Mutating a minibinder against a DUF4180 protein

The target is a DUF4180 domain-containing protein from unclassified Chloroflexota.

Target sequence: MNAIKIHTKQGDYLICQPGSGLISTEQDILDVLAFGYGMEQNRLIIHKTELHPDFFNLKTGLLGSIFLKLSNYHVKTAFIIELDKIESERFHELIYEHKRSREIRFFEDLASAEQWLFQD

Starting binder, 82 residues: MRRLSPRSDGVVAELVARFRRVQEALREEIESGDQSAAGRRRRAELRDELFGLLDQMAAIYAAEGAEEEFRRLPQRLQRRRR

Co-folded model of the target and the binder:
């Protein structure tokens, strides 16, 4: 998985590059985070199209592995997802639990994610 | 704000200096655009060293009860060069 830097009026952030491979392992997220440190960026957007489907199946542990690394290295991350496509009640509870998180949140569109990334 | 002991503060300063050298090397490897197997291997090695250094710093902060102070460290490691 590769990331690219996006410039906005509020500042810069990283987004996972479409078509560069899915985030399917812990190593994939570590590669993105290392790129962020190399480019001095600690704000990240991950669109659902760049996530292996195992992310949305909580039993696989993929989400847990990713969240642990994001939290351990304190990278502010917004996930862009489609709420109406998620059938798991447990996943919806996870989304709700992160509604006021200062480090990891879920959004349905890029504009909302960008706005939150640059809030204190 | 919790402060590290003088010994730990010195060790962390050395780790930060190493971290910044690895960070610069990683930036250079990224900007080279080398997509060969050798290039990918070099970036992977730099990545592993970078996270190893962060883990060592985190452990020092944890041992001194200063985990909250470590939370701000990634932002303070941002390069300000022009």
């Amino acid at each position: 998985m590769n990331a690219i830097k996006i410039h906005t009026k509020q500042g810069d952030y990283l987004i996972c590059q479409p078509g560069s491979g899915l985030i399917s392992t812990e190593q994939d997220i570590l590669d993105v985070l290392a790129f962020g440190y190399g480019m001095e960026q600690n704000r990240l957007i991950i669109h659902k199209t760049e996530l292996h489907p195992d992310f949305f199946n909580l039993k696989t542990g993929l989400l847990g592995s990713i969240f642990l690394k994001l939290s351990n290295y304190h990278v502010k991350t917004a996930f862009i997802i489609e709420l109406d496509k998620i059938e798991s009640e447990r996943f919806h509870e996870l989304i709700y639990e992160h509604k006021r998180s200062r480090e990891i949140r879920f959004f349905e569109d890029l504009a909302s994610a960008e706005q939150w990334l640059f809030q204190d | 704000m919790r402060r590290l002991s003088p010994r730990s503060d010195g060790v962390v300063a050395e780790l930060v200096a190493r971290f910044r050298r690895v960070q610069e090397a990683l930036r250079e490897e990224i900007e080279s655009g080398d997509q060969s197997a050798a290039g990918r291997r070099r970036r992977a090695e730099l990545r592993d060293e970078l996270f190893g250094l962060l883990d060592q710093m985190a452990a020092i902060y944890a041992a001194e009860g200063a985990e909250e102070e470590f939370r701000r460290l990634p932002q303070r490691l941002q390069r300000r060069r022009r």

The site lies along a helical stretch of the target from Q27 to M39 and the loop that follows it, with Y73, H74 and E103 nearby. All structures and outcomes here are computational estimates, based on predicted interfaces and their scores, and none has been measured.

Each mutant is made from, and compared with, the best design so far, called the reference. Mutations and numbered helices always belong to the binder.

1. Q: What does R71Y, in helix 3, do to the starting design? A: It leaves the score about the same. The arginine rests against target H74 and forms a salt bridge with target E103. Tyrosine keeps the first contact and gives up the second, while binder R27 gains contact with target G38. The salt bridge therefore appears replaceable, and the starting design remains the reference.

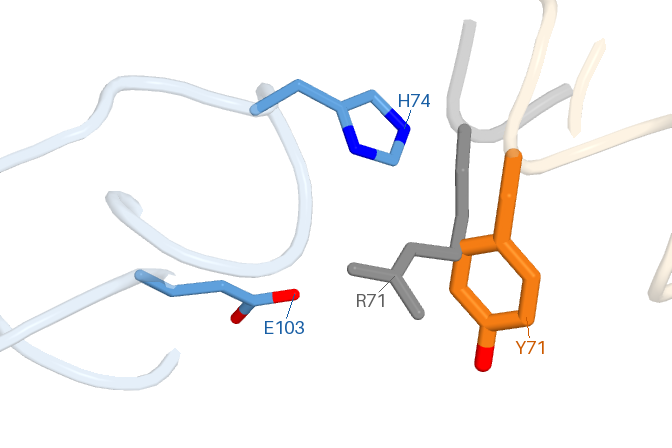
R71Y beside target H74 and E103, with the old side chain in gray, the new one in orange and target residues in blue. These views use one predicted model apiece and draw its polar contacts as dashes; the discussion ignores those that don't recur across predictions.

2. Q: How does F51M, in helix 2, fare? A: By the score it is far inferior. The phenylalanine lies in a hydrophobic patch made of target L30, L33, A34, Y37 and Y73. With methionine, no reliable complex is predicted. Methionine is also nonpolar, so the patch probably needs the breadth and rigidity of a ring, which a slim, flexible chain cannot supply.

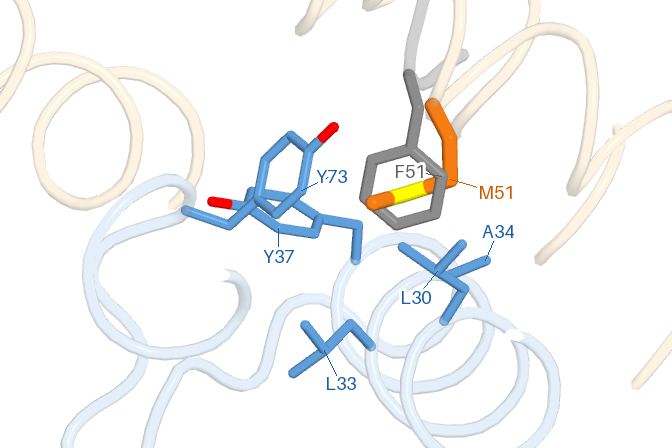
F51M among target L30, L33, A34, Y37 and Y73.

3. Q: What follows from L26G, in helix 1? A: The mutant is roughly level with the reference and is not kept. Leucine touches target A34 and G38, whereas glycine has no lasting contact. Elsewhere, binder R47 reaches target Q27, and binder Q75 and Q78 hydrogen-bond to the backbone of target H74 and N42, respectively. These gains may offset the missing side chain.

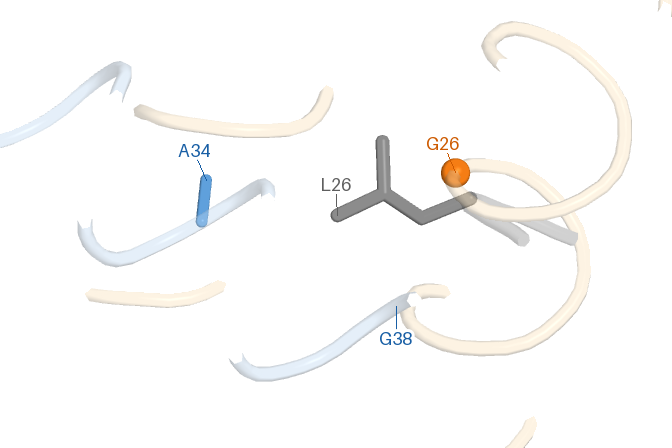
L26G with target A34 and G38.

4. Q: What happens with R47S+D55I, both in helix 2? A: The pair is far inferior by the score. In the reference, binder R47 lies along target L30, D31 and A34 and pairs its charge with D31, while binder D55 hydrogen-bonds to target Y73. The mutant cannot be placed on the target with confidence. Serine is short and uncharged, and isoleucine's side chain cannot hydrogen-bond, so either mutation or both could be responsible.

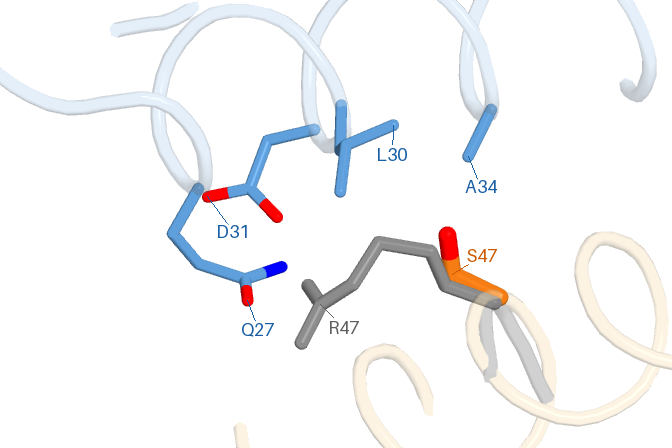
R47S with target Q27, L30, D31 and A34, the mutant laid onto the earlier design's pose.

5. Q: How does R27E+R71G, in helices 1 and 3, compare? A: The score rates it far inferior. Binder R27 and R71 form salt bridges with target E40 and E103, respectively, and the mutant yields no dependable binding geometry. Glutamate might repel target E40, while glycine removes the side chain that meets target H74 and may loosen its helix. The two effects cannot be separated here.

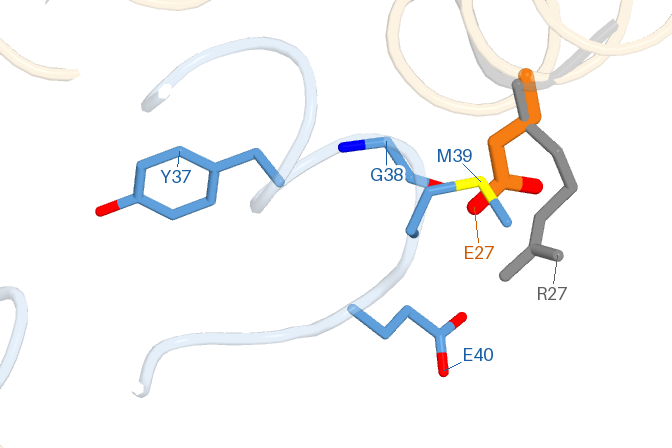
R27E with target Y37, G38, M39 and E40, the mutant superimposed on the earlier design's pose.

6. Q: What is the effect of L50Q, in helix 2? A: This mutant is far inferior by the score. Leucine presses against target Y37, and with glutamine the binder's placement becomes uncertain. A likely reason is that a polar amide is costly to bury beside an aromatic ring unless it finds hydrogen-bond partners.

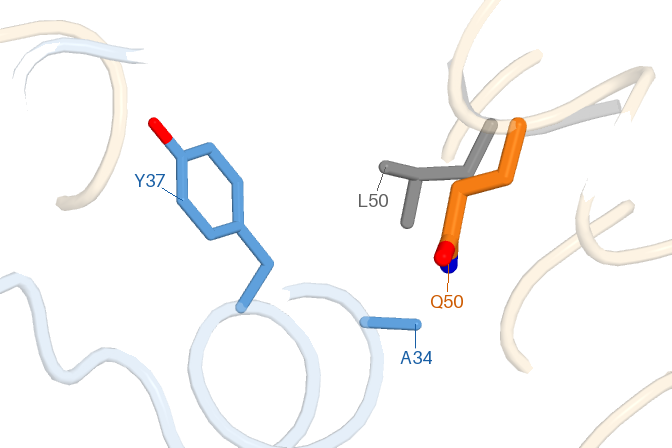
L50Q near target A34 and Y37.

7. Q: Where does E29V, in helix 1, leave the design? A: It is superior by the score and becomes the reference. Neither glutamate nor valine holds a steady contact with the target. Binder R47 gains contact with target Q27, and binder F51 loses contact with target Y37. These shifts do not explain the improvement, which may arise within the binder itself.

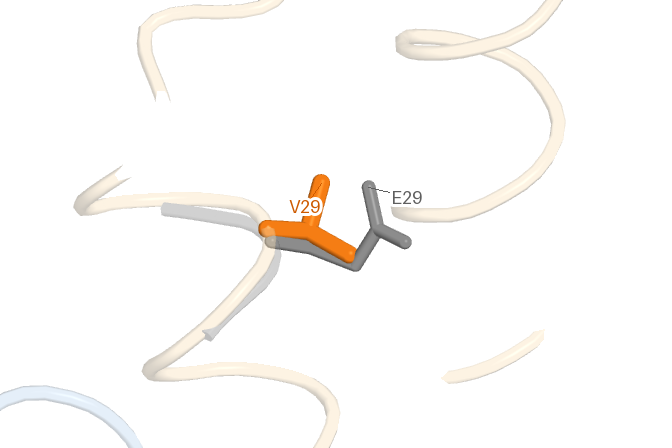
E29V, with no target residue close enough to be drawn.

8. Q: What comes of V22I+Q78M, in helices 1 and 3? A: By the score the pair is superior, and both mutations are carried forward. Position 22 stays off the target with either side chain. Binder Q78 touches target Y37, Q41 and N42, and methionine keeps these while adding target G36 and V75. Binder R43 also meets target F35, and binder F51 regains target Y37. Wider nonpolar packing at 78 is a plausible cause, but I22 could contribute from inside the fold.

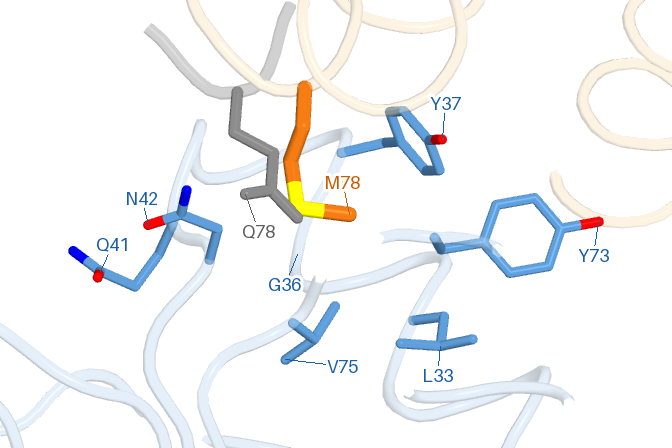
Q78M among target L33, G36, Y37, Q41, N42, Y73 and V75.

9. Q: How does P74V, in helix 3, turn out? A: It scores about the same, so proline stays. In the reference, binder P74 touches target Y73 and hydrogen-bonds through its backbone to target Y37. Valine instead leans on target Y37 and H74. Among other shifts, binder R20 gains a salt bridge with target E40, and binder R71 loses a backbone hydrogen bond to target H74. The exchanges seem to balance.

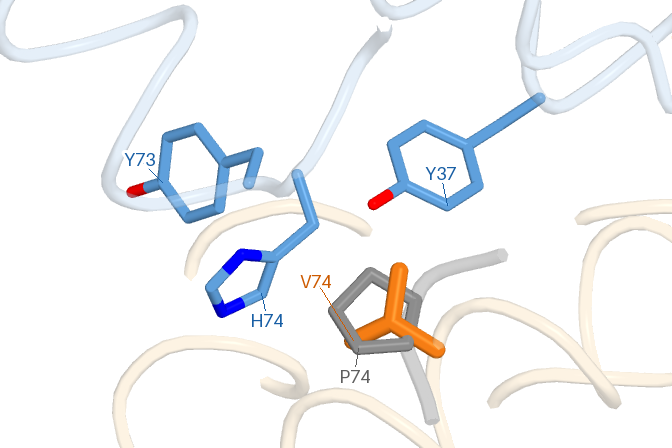
P74V with target Y37, Y73 and H74, the old binder laid onto the new pose.

10. Q: What does M57L do in helix 2? A: The score is essentially unchanged, and so is the reference. Neither side chain engages the target steadily, and the only contact lost is between binder L26 and target G38. Exchanging similar nonpolar residues appears to matter little here.

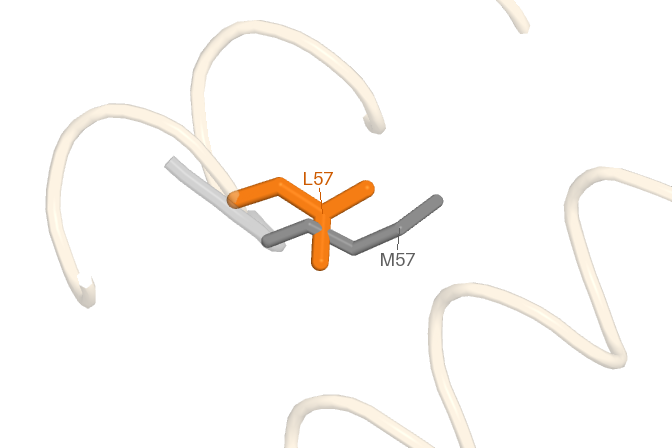
M57L, with no target residue near enough to show.

11. Q: And what of P74Y, in helix 3? A: It is far inferior by the score. In place of proline's contacts with target Y37 and Y73, tyrosine lies against both and target H74, hydrogen-bonding to Y37 and the backbone of Y73. Contacts of binder Q23, R43 and R71 disappear, but the same ones disappear harmlessly with valine, so they do not explain the result alone. Perhaps the large ring strains a position that accommodates smaller residues.

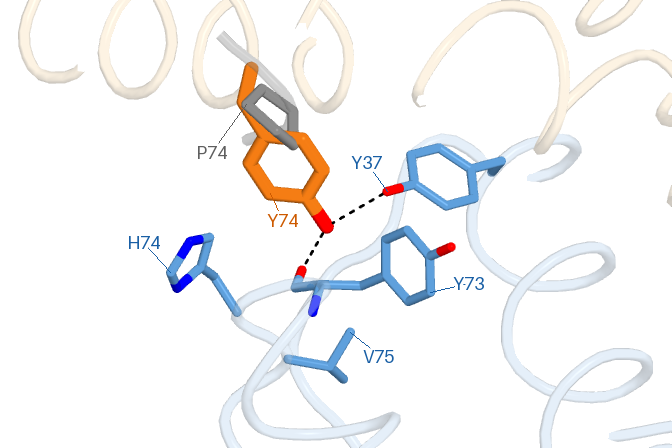
P74Y with target Y37, Y73, H74 and V75, the old binder superimposed on the new pose.

12. Q: How does the design respond to Q23D, in helix 1? A: The score marks the mutant as far inferior. Glutamine rests on target Y37 and hydrogen-bonds to its backbone, whereas aspartate only grazes target Y37 and G38. Binder L26 and I30 also lose touch with target G38 and M39, respectively. Aspartate is shorter and lacks the amide donor, which probably costs helix 1 an anchor.

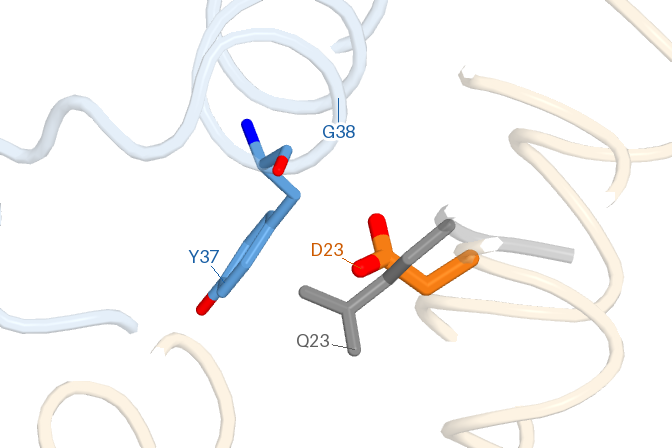
Q23D beside target Y37 and G38.

13. Q: What results from Q75E, in helix 3? A: The mutant is superior by the score and takes over as the reference. Both side chains contact target H74. Binder R72 gains a hydrogen bond to that histidine, and binder M78 gains a backbone-to-backbone hydrogen bond with target Q41. A like-charge approach between binder R79 and target R43 vanishes, though another appears between binder R80 and target K5. Glutamate may help settle this arginine-rich end of the binder.

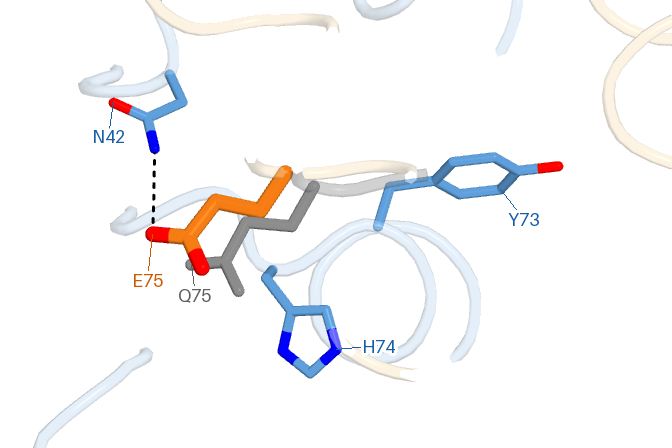
Q75E with target N42, Y73 and H74.

14. Q: How does Q35E, in a binder loop, compare? A: By the score it is inferior, and it is dropped. Both side chains merely brush target N2. Binder F51 gains contact with target A34, while binder M78 loses its backbone hydrogen bond with target Q41. The contacts at the mutated position offer no clear explanation.

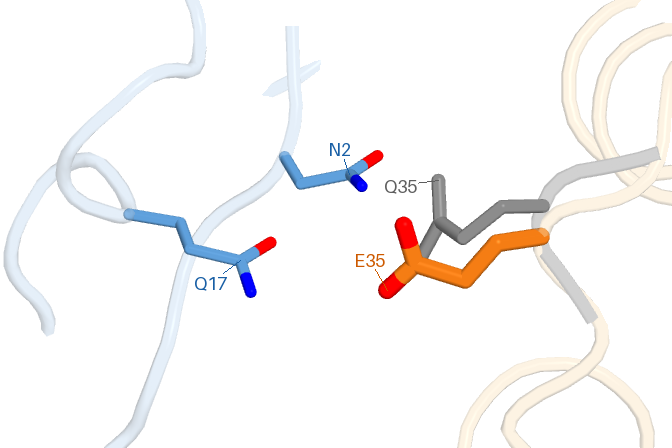
Q35E near target N2 and Q17.

15. Q: What happens with F19S, in helix 1? A: It proves superior by the score and is the new reference. Phenylalanine sits against target Y37, while serine has no stable target contact. Binder F51 now reaches target A34, binder D55 hydrogen-bonds to target Y73, and binder F70 meets target H74, although binder R72, P74 and E75 lose contacts. Removing the ring may let the helices seat more favorably.

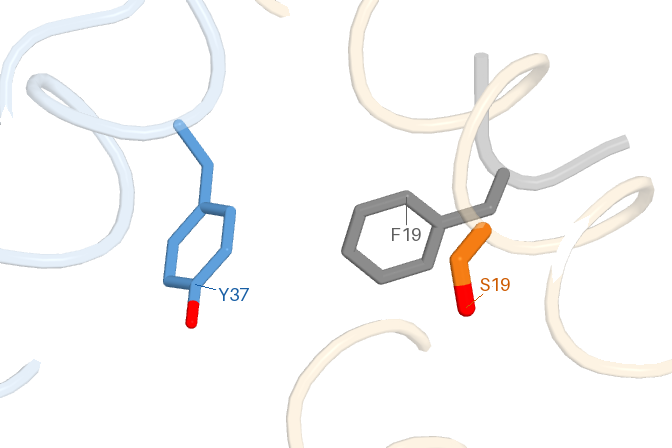
F19S beside target Y37.

16. Q: How does I30M, in helix 1, fare? A: The mutant is far inferior by the score. Isoleucine contacts target F35 and M39, and methionine keeps both and adds target G38. Binder R27 even gains a salt bridge with target E40, so the contacts do not account for the decline. The compact, branched isoleucine may simply fit better than a long, flexible chain.

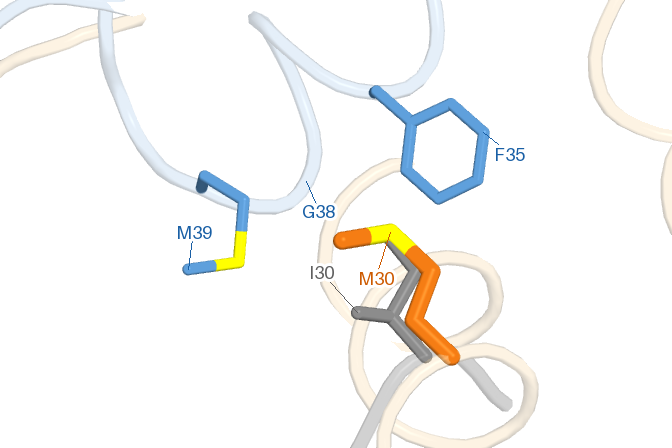
I30M with target F35, G38 and M39.

17. Q: What is the effect of L77P, in helix 3? A: By the score, the result is far inferior. Leucine lies against target Y37, and proline loses that contact. Binder Q23 and F51 also lose interactions with that tyrosine, although binder S19 gains a hydrogen bond to it. Proline lacks a backbone amide hydrogen and probably distorts the helix here, besides removing nonpolar packing.

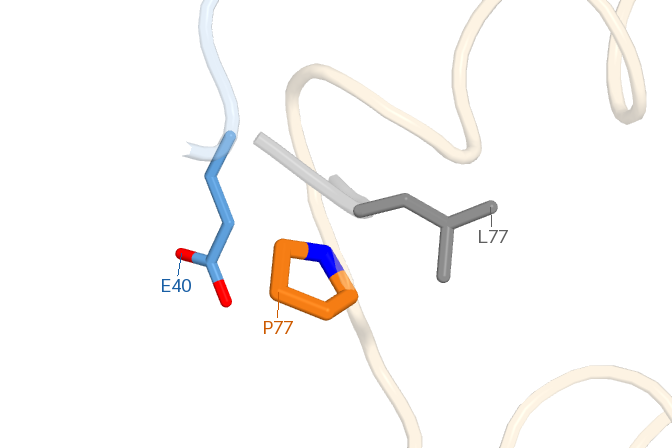
L77P with target E40, the old binder laid onto the new pose.

18. Q: What follows from E31F, in helix 1? A: It roughly ties with the reference and is not adopted. Glutamate hardly reaches target M39, whereas phenylalanine settles against it, with no other contacts changing. An aromatic ring suits methionine, but extra packing at this spot seems to add little.

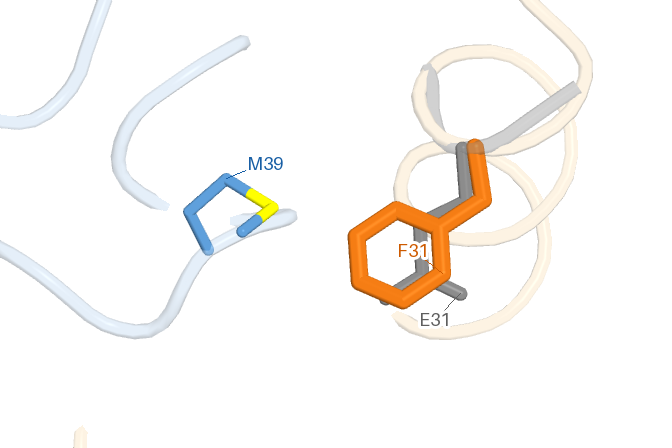
E31F beside target M39.

19. Q: How does M78F, in helix 3, turn out? A: The two designs are comparable by the score, and methionine stays. Phenylalanine preserves the contacts with target Y37, E40, Q41 and N42 but not G36. Binder F70 and P74 gain interactions with target H74, while binder R80 loses its salt bridge with target E40. The position seems to accept either large nonpolar side chain.

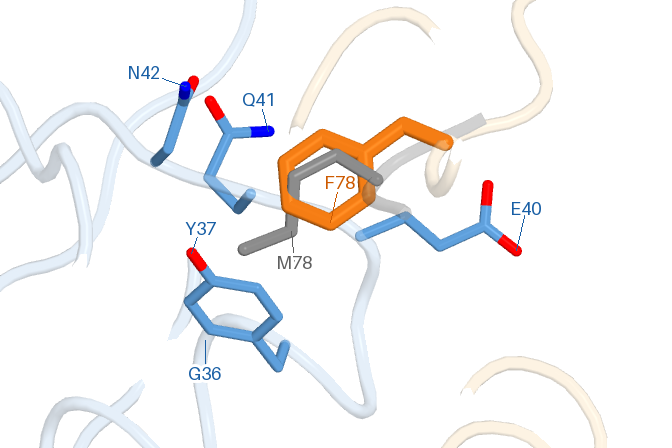
M78F among target G36, Y37, E40, Q41 and N42.

The best design overall is mutant 15, which carries F19S+V22I+E29V+Q75E+Q78M. It is far superior to the starting design by the score, and its interface is predicted with confidence.

Final sequence: MRRLSPRSDGVVAELVARSRRIQEALREVIESGDQSAAGRRRRAELRDELFGLLDQMAAIYAAEGAEEEFRRLPERLMRRRR

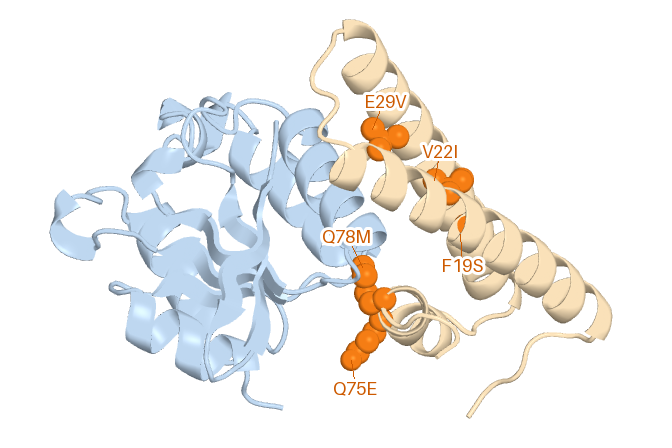
The whole final complex, with the target in pale blue, the binder in pale orange and the side chains that differ from the start as orange spheres.

The predictions favor a binder that covers target Y37 and the neighboring hydrophobic patch with well-fitted nonpolar side chains. On the binder, that means an aromatic ring at 51, leucines at 50 and 77 alongside the untested L54, and methionine or phenylalanine at 78. Isoleucine is preferred at 30, facing target F35 and M39.

Around this core, they favor glutamine at binder position 23, bonded to the backbone of target Y37. Binder R47 and D55, facing target D31 and Y73, are worth keeping, though they are tested only together. Serine at 19, valine at 29 and glutamate at 75 are also favored, as is isoleucine at 22 in combination with M78, even though those four positions have no steady target contact in the final model.

The predictions disfavor methionine at binder positions 30 and 51, glutamine at 50, acidic residues at 23 and 35, tyrosine at 74, proline at 77 and the pair R27E+R71G. For predicted binding to this target, preserving the fit of the core appears to matter more than adding contacts.